Mutational analysis of a minibinder designed against a 3-hydroxyacyl-CoA dehydrogenase domain

The target was the 3-hydroxyacyl-CoA dehydrogenase C-terminal domain-containing protein of Salicibibacter cibi.

Target sequence: MSSKAMIFFTTSKINSVNYIASLTEDPKKVVGLQFIGYFESIKIVELIKGIHTSQKTLMDAQNILKKMDKEVIILKDSPGFMINRLVFTLINESIHLLNEGIGTPKNIDDEMELGMGMAIGPLKLADKIGLDNTLKILHHLYEETGNNKYLPCPLLKNMVNAGYVGVKSNVGFFNYSAEILDFPIFNT

Starting binder sequence: SSSITVIVLYRVDDDDGRPRVVEIATIEVDDDDPDELRRIFNALEFADDDDAALERIRSELSS

In silico complex, binder last:
Amino acid sequence: MSSKAMIFFTTSKINSVNYIASLTEDPKKVVGLQFIGYFESIKIVELIKGIHTSQKTLMDAQNILKKMDKEVIILKDSPGFMINRLVFTLINESIHLLNEGIGTPKNIDDEMELGMGMAIGPLKLADKIGLDNTLKILHHLYEETGNNKYLPCPLLKNMVNAGYVGVKSNVGFFNYSAEILDFPIFNT
Amino acid sequence: SSSITVIVLYRVDDDDGRPRVVEIATIEVDDDDPDELRRIFNALEFADDDDAALERIRSELSS
């Protein structure tokens, strides 16, 4: 004899858990899973409770994640949850510093990596996420909150329009091409 | 005993202008060994609900 547990995970950064749950036949079983980066490497994840998410679903999801050696933070459903609001705000401010000519992409990321001990600087992280995805997430945060601190820096939009979207395009704030490109968007 | 975990990636397919949920993968998770689910979550690396995430998940399920 077996018992079945059914859990619907949504990992969307731009659709709420409540919205996804409303499109399903069983909203009690819908929960959000949020993280930034490679799942195997991160040590903590966010588990997002919608209005209808049952306590059983939350506990079952948490137990599965703990078996994968993840610490779990349980959050209510809100725009950008927690990590997205922190990380994308830092990324957007880092782009503003660059746009204002305060420093180079290397200066900004070195400060955060060497000075603050971050595993990856915010501009390299944006390049890994994709500048197009970064733009989309910042727009979502601005639309949902009405707070101007999420309004994407114009430089970000200009780079995306020019086709510089980060690692997947071989060029973003940094150059990832196997060929050496003399491509000084910024004074380095 | 065994348990069933269903993975749902939200995708708006609006050729008709309607949002809908797309179930990307359905995975049975052993109580003692969630390895297949771990592989799916690894495939979601940096991706959002888009074609790139779907392609990586398909690759993981086929291996």

All structures and effects reported here were computed, and none was confirmed by experiment.

1. The predicted change in binding for V8→A, P34→S and L37→R was a large decrease. In the parent, the starting design, P34 and L37 of the first helix both rested on target M68, while V8 only grazed target F9. The mutant could not be placed reliably on the target. Polar and charged groups may have suited the methionine poorly, although the three effects could not be separated.

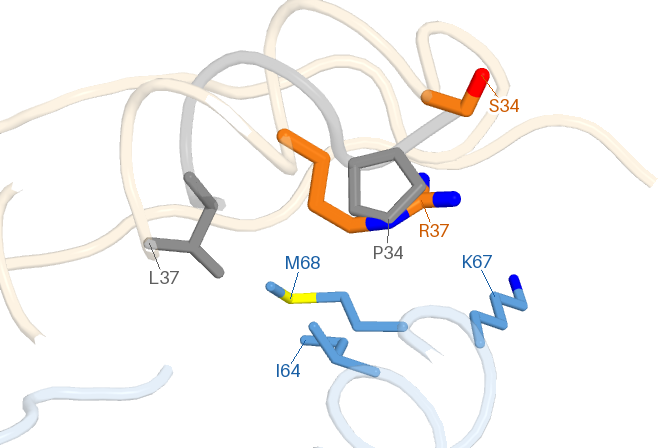
Binder mutations L37→R and P34→S beside target I64, K67 and M68, with old side chains in gray, new ones in orange and target residues in blue. Only one of the repeated predictions is pictured each time, with dashes for its possible hydrogen bonds; some don't hold up in repeat predictions, and the text doesn't count them.

2. Together, D31→S, F41→Y and F46→K were predicted to be strongly affinity-reducing. In the parent, the D31 backbone hydrogen-bonded to target K67, F41 sat among target F9, L33, F39 and M68, and F46 lay against target G37, L125, K128 and I129. No dependable complex emerged for the mutant. Burying a hydroxyl in a nonpolar pocket and bringing a lysine near target K128 were both plausible costs.

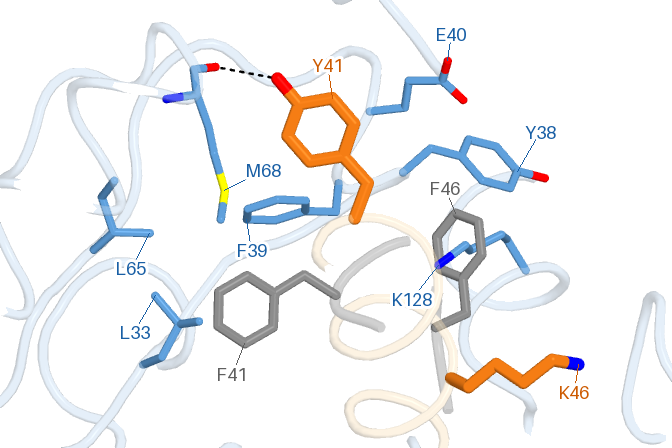
Binder mutations F41→Y and F46→K, with target L33, Y38, F39, E40, L65, M68 and K128.

3. F46→Y was expected to strengthen the complex. The tyrosine in this binder loop kept the contacts with target G37, K128 and I129, left L125 and reached I36 and Y38. Along the first strand, binder I4, I7 and L9 gained packing against target D60, M6 and I20, respectively. An aromatic ring with a polar tip apparently suited this mixture of nonpolar and polar neighbours, and the mutant became the parent.

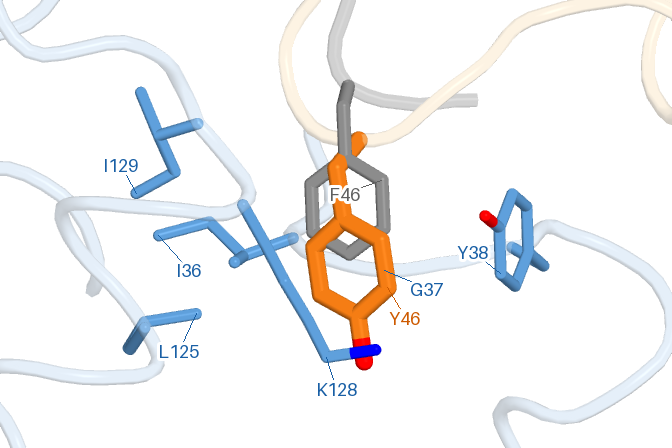
Binder mutation F46→Y, with target I36, G37, Y38, L125, K128 and I129.

4. When V8→P, Y10→E and P34→V were introduced, predicted binding declined. E10 preserved the hydrogen bond to target T11 but lacked the ring that had packed there, while positions 8 and 34 kept much the same contacts. Binder L9 and V21 parted from target I20 and T24, and binder E45 lost its hydrogen bond to target Y38. These scattered losses may have added up, and the parent was retained.

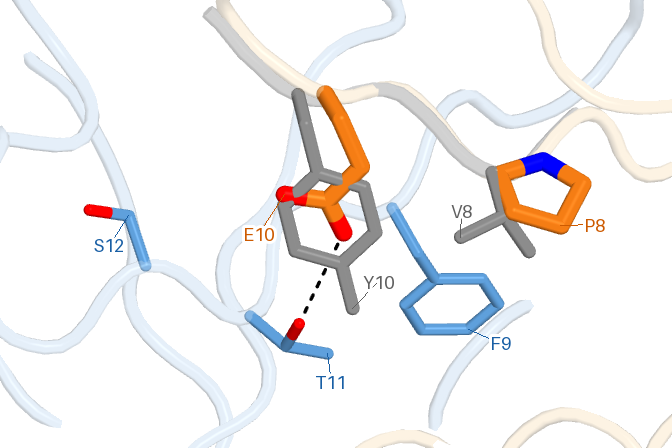
Binder mutations Y10→E and V8→P, with target F9, T11 and S12.

5. V8→P, R11→L and L54→I tightened the modelled grip on the target considerably. P8 packed on target F9, which the valine had only brushed, and binder L9 reached target V30, although a few contacts elsewhere lapsed. L11 met target N15 and Y19 as the arginine had, perhaps offering the tyrosine ring a better nonpolar partner. Position 54 made no stable target contact in either design. No single mutation could be credited, and all three were carried forward.

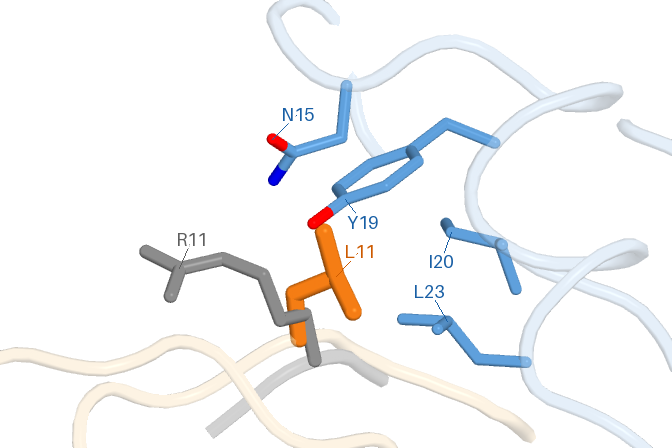
Binder mutation R11→L, with target N15, Y19, I20 and L23.

6. The mutant carrying I7→W, Y10→S and E45→Q was predicted to bind far less tightly than the parent. Binder I7 had paired with a target strand through backbone hydrogen bonds to I7 and F9. The tryptophan kept only the bond to F9 and lost the packing on target M6. S10 no longer engaged target T11, whereas Q45 still lay against target Y38. The pattern suggested that the strand pairing had frayed.

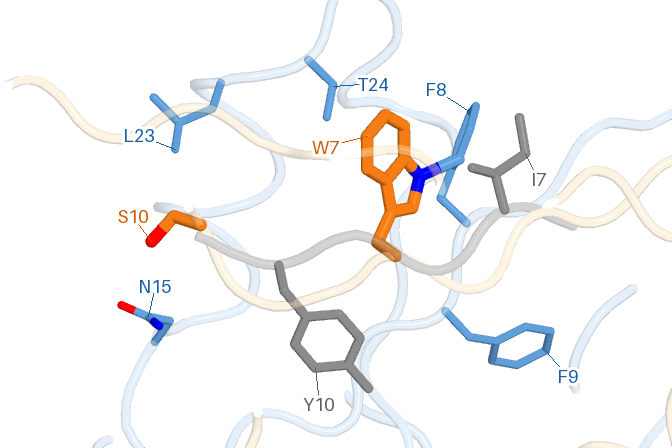
Binder mutations I7→W and Y10→S, with the old binder laid onto the new pose, near target F8, F9, N15, L23 and T24.

7. For E45→L alone, the computed change in binding was a steep decrease. The parent's glutamate packed on target Y38, but no trustworthy arrangement was found for the mutant. Leucine could in principle also lie against an aromatic ring, so that contact did not explain the result. The polarity or charge of this loop residue may have mattered.

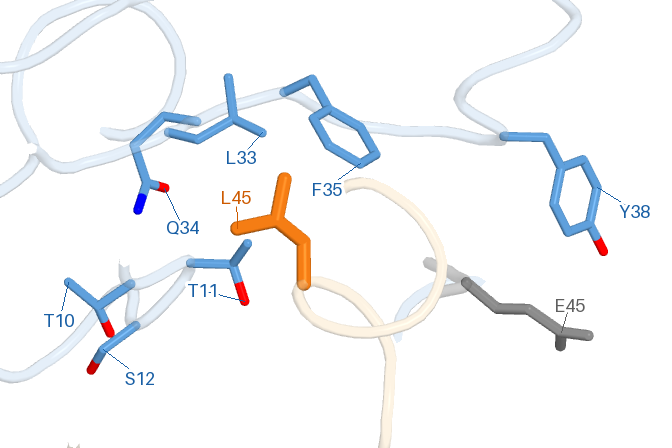
Binder mutation E45→L, with the mutant laid onto the parent's pose, near target T10, T11, S12, L33, Q34, F35 and Y38.

8. The combination of S1→T, I7→F and L44→Y was sharply affinity-reducing in the prediction. Position 1 remained clear of the target, F7 reproduced the packing and backbone bonds of the isoleucine, and Y44 settled on target T11, which the leucine had only skimmed. Along the first strand, however, binder T5, P8 and L9 lost contacts with target M6, F9 and T10, respectively. The added bulk may have unsettled this strand, but the contacts did not single out a cause.

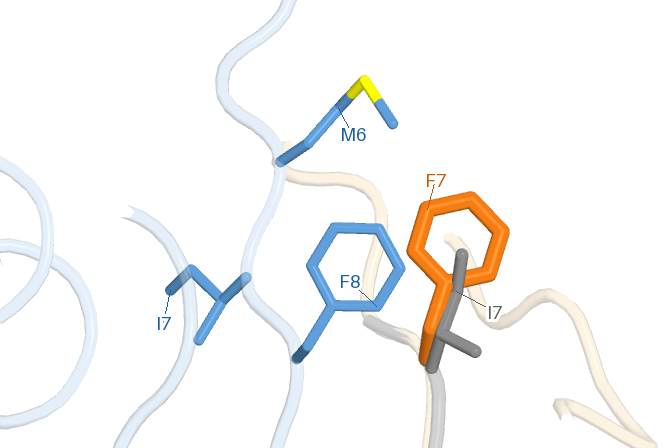
Binder mutation I7→F, with target M6, I7 and F8.

9. P8→V, L11→F and Y46→F were expected to weaken the complex. V8 drew back from target F9, while F11 extended the leucine's contacts to target I20 and L23. F46 left target L125, reached K13, N84 and F88, and formed backbone hydrogen bonds to target K13 and G37. Elsewhere, binder T5, L9 and D31 lost contacts. Broader contact at positions 11 and 46 was thus not enough to displace the parent.

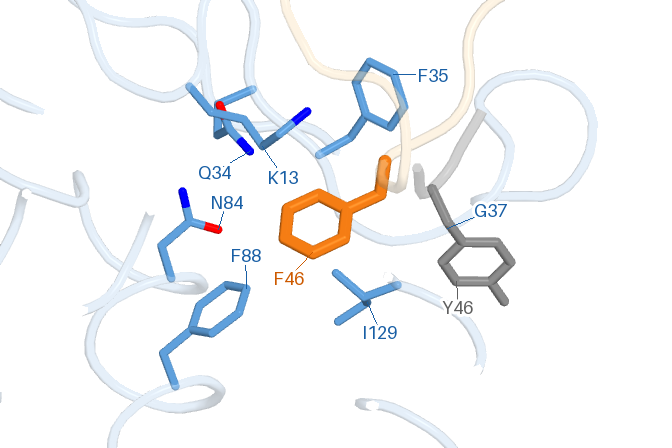
Binder mutation Y46→F, with target K13, Q34, F35, G37, N84, F88 and I129.

10. On introduction of Y10→E, P34→V and A47→S, modelled binding improved. The tyrosine had engaged target T11, whereas E10 hydrogen-bonded to both target T10 and T11, including the T11 backbone, as befits a carboxylate among hydrogen-bond donors. V34 added target K67 to the existing M68 contact. S47 stayed on target I129 and exchanged a backbone bond to N133 for packing on K128. Binder R38 and L44 also gained bonds to the backbone of target K67 and F39. Since Y10→E and P34→V had appeared in mutant 4, their effect seemed to depend on the accompanying residues. This mutant became the parent.

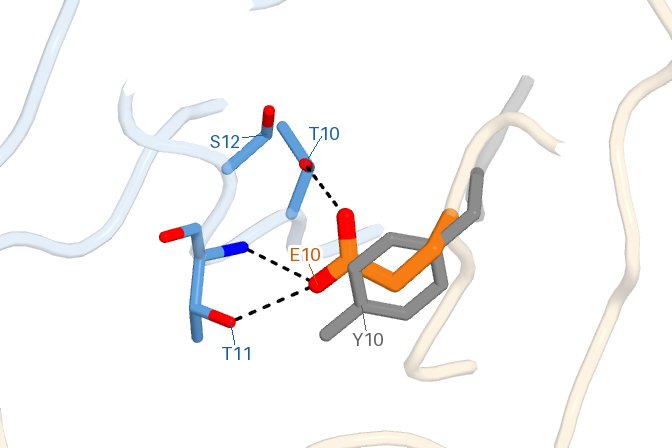
Binder mutation Y10→E, with target T10, T11 and S12.

11. E45→Y loosened the binder's predicted hold on the target. In the parent, E45 both packed on target Y38 and formed a salt bridge with target K128. The tyrosine kept the Y38 contact, added G37 and hydrogen-bonded to the K128 backbone, but could not replace the charge pair. Together with mutant 7, this suggested that an acidic side chain served better here than a nonpolar or aromatic one.

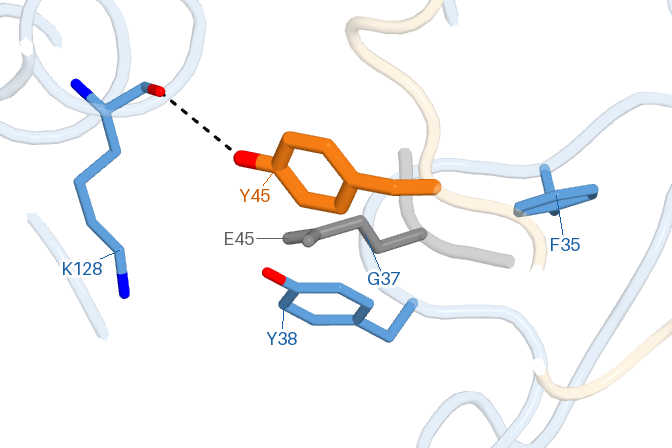
Binder mutation E45→Y, with target F35, G37, Y38 and K128.

12. The mutant with E23→L, R38→T and L44→Q was computed to bind much more weakly than the parent. E23 had made only marginal contact with target F8. R38, by contrast, had bonded to the backbone of target K67 and packed on M68, and L44 had rested on target F35 while pairing its backbone with F39. The mutant's position on the target was uncertain. Threonine probably lacked the reach of arginine, and glutamine may have been too polar a partner for the phenylalanine.

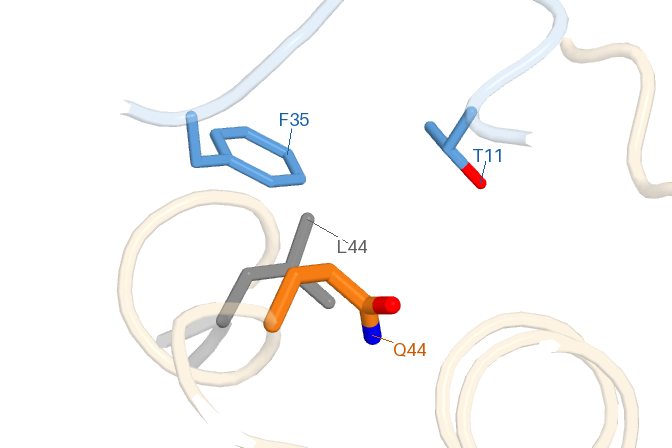
Binder mutation L44→Q, with target T11 and F35.

13. With I7→Q, L9→Y and D30→S, the predicted change in binding was a marked decrease. Q7 still packed on target M6 and F8, and Y9 kept F8 and reached target T24, but both lost their backbone hydrogen bonds to target F9. Position 30 gave up only a faint contact with target K67. As in mutant 6, weakened strand pairing was a likely contributor.

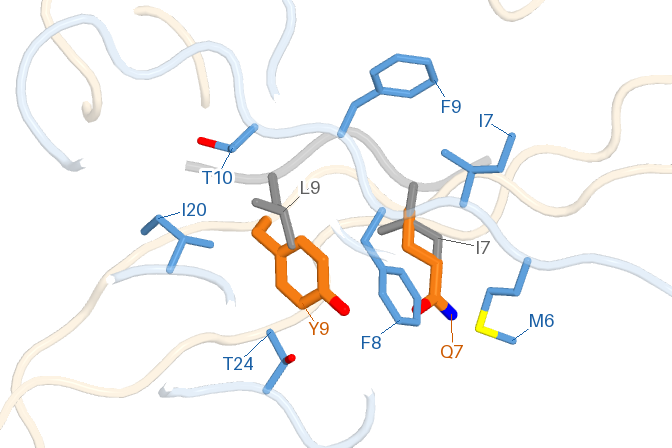
Binder mutations I7→Q and L9→Y, with target M6, I7, F8, F9, T10, I20 and T24.

14. E10→R, Y46→F and S47→A were jointly predicted to be affinity-reducing. R10 bonded only to target T11, losing T10. The parent's Y46 had packed among target K13, F35, I36, G37 and V87, with backbone bonds to K13 and G37 and a hydrogen bond to N84. F46 instead lay against target G37, Y38, K128 and I129 without those bonds, and A47 lost the serine's contacts with target K128 and I129. The thinner polar network at both sites may have accounted for the decline.

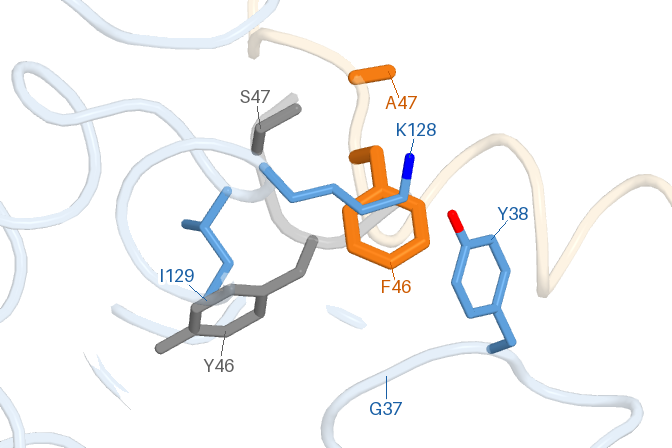
Binder mutations Y46→F and S47→A, with the old binder laid onto the new pose, near target G37, Y38, K128 and I129.

15. P8→R, Y46→M and D49→F were expected to weaken the complex substantially. R8 traded slight contact with target F9 for a hydrogen bond to target T11, while M46 held none of the tyrosine's contacts. F49, whose aspartate predecessor had only grazed target N133, covered target I36, G37, K128 and I129. A ring supplied from elsewhere in the loop apparently did not compensate, nor did new salt bridges from binder R38 and D51 to target D69 and K168.

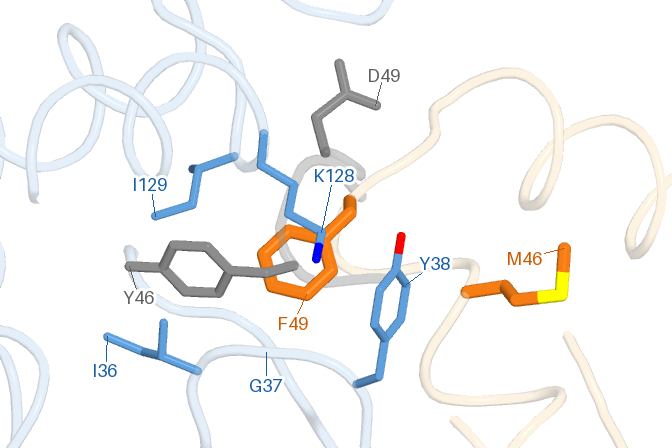
Binder mutations Y46→M and D49→F, with the old binder laid onto the new pose, near target I36, G37, Y38, K128 and I129.

16. When Y46→H was introduced alone, predicted binding fell steeply. The histidine touched only target Y38, and the tyrosine's packing and its hydrogen bonds to target K13, G37 and N84 disappeared. Binder E10 also lost its bonds to target T10 and the T11 backbone. The smaller, more polar ring seemed unable to anchor the loop, with consequences extending to the first strand.

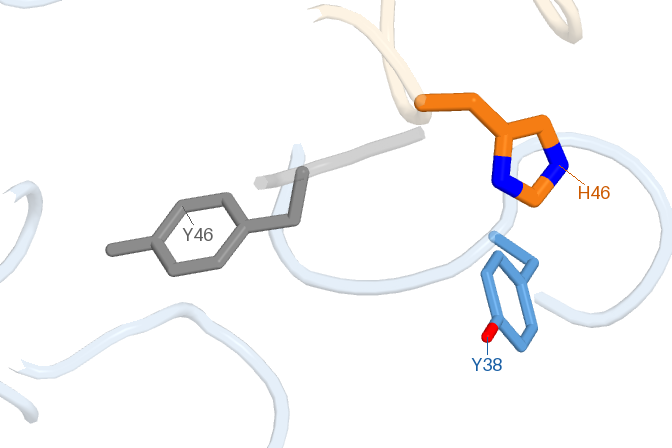
Binder mutation Y46→H, with the old binder laid onto the new pose, near target Y38.

17. E10→N, P19→A and Y46→R greatly loosened the computed grip on the target. Neither N10 nor R46 kept a stable target contact, and the salt bridge from binder E45 to target K128 was lost. A19 packed on target Y19, which the proline had scarcely reached, but this was evidently insufficient. The result was consistent with the other mutants lacking a large aromatic residue at position 46, although the arginine's effect was not isolated.

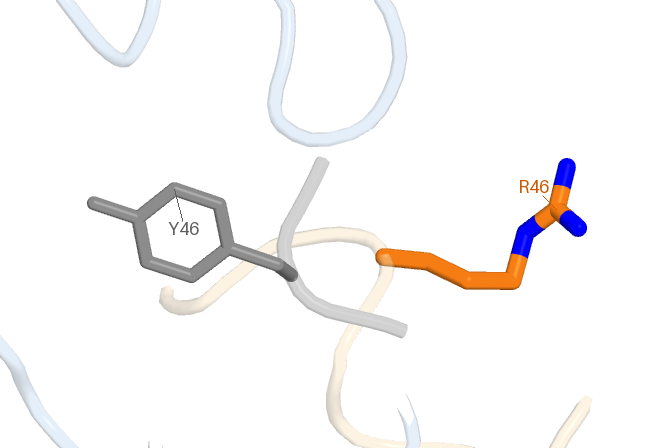
Binder mutation Y46→R, with the old binder laid onto the new pose and no target residue close enough to be drawn.

The best design overall was mutant 10, which carried V8→P, Y10→E, R11→L, P34→V, F46→Y, A47→S and L54→I. It was predicted to bind far better than the starting design, and its interface was modelled with confidence.

Final binder sequence: SSSITVIPLELVDDDDGRPRVVEIATIEVDDDDVDELRRIFNALEYSDDDDAAIERIRSELSS

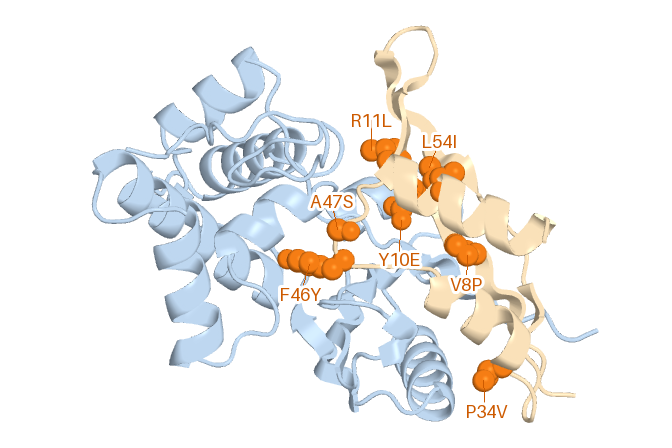
The whole final complex, with the target in pale blue, the binder in pale orange and side chains that differ from the start as orange spheres.

The predictions favored a binder that engaged this target through a strand, a helix and a loop. In the strand, binder T5, I7 and L9 paired with the backbone of target A5, I7 and F9, and aliphatic side chains at positions 7 and 9 were preferred to the aromatic or polar replacements tried. P8, L11 against target Y19, and E10 against target T10 and T11 were favorable in combination. In the helix, V34, L37 and F41 covered the nonpolar patch around target M68, and R38 reached the backbone of target K67. These positions were tested only alongside other mutations.

The clearest preferences lay in the loop. Beside L44 on target F35, the predictions favored glutamate at position 45, between target Y38 and K128, and tyrosine at position 46, where it could pack near target I36 and G37 and hydrogen-bond to N84. They disfavored removing the acid at position 45, placing histidine, methionine or a basic residue at position 46, adding polar groups against the M68 patch, and disturbing the strand pairing, even when new contacts formed elsewhere.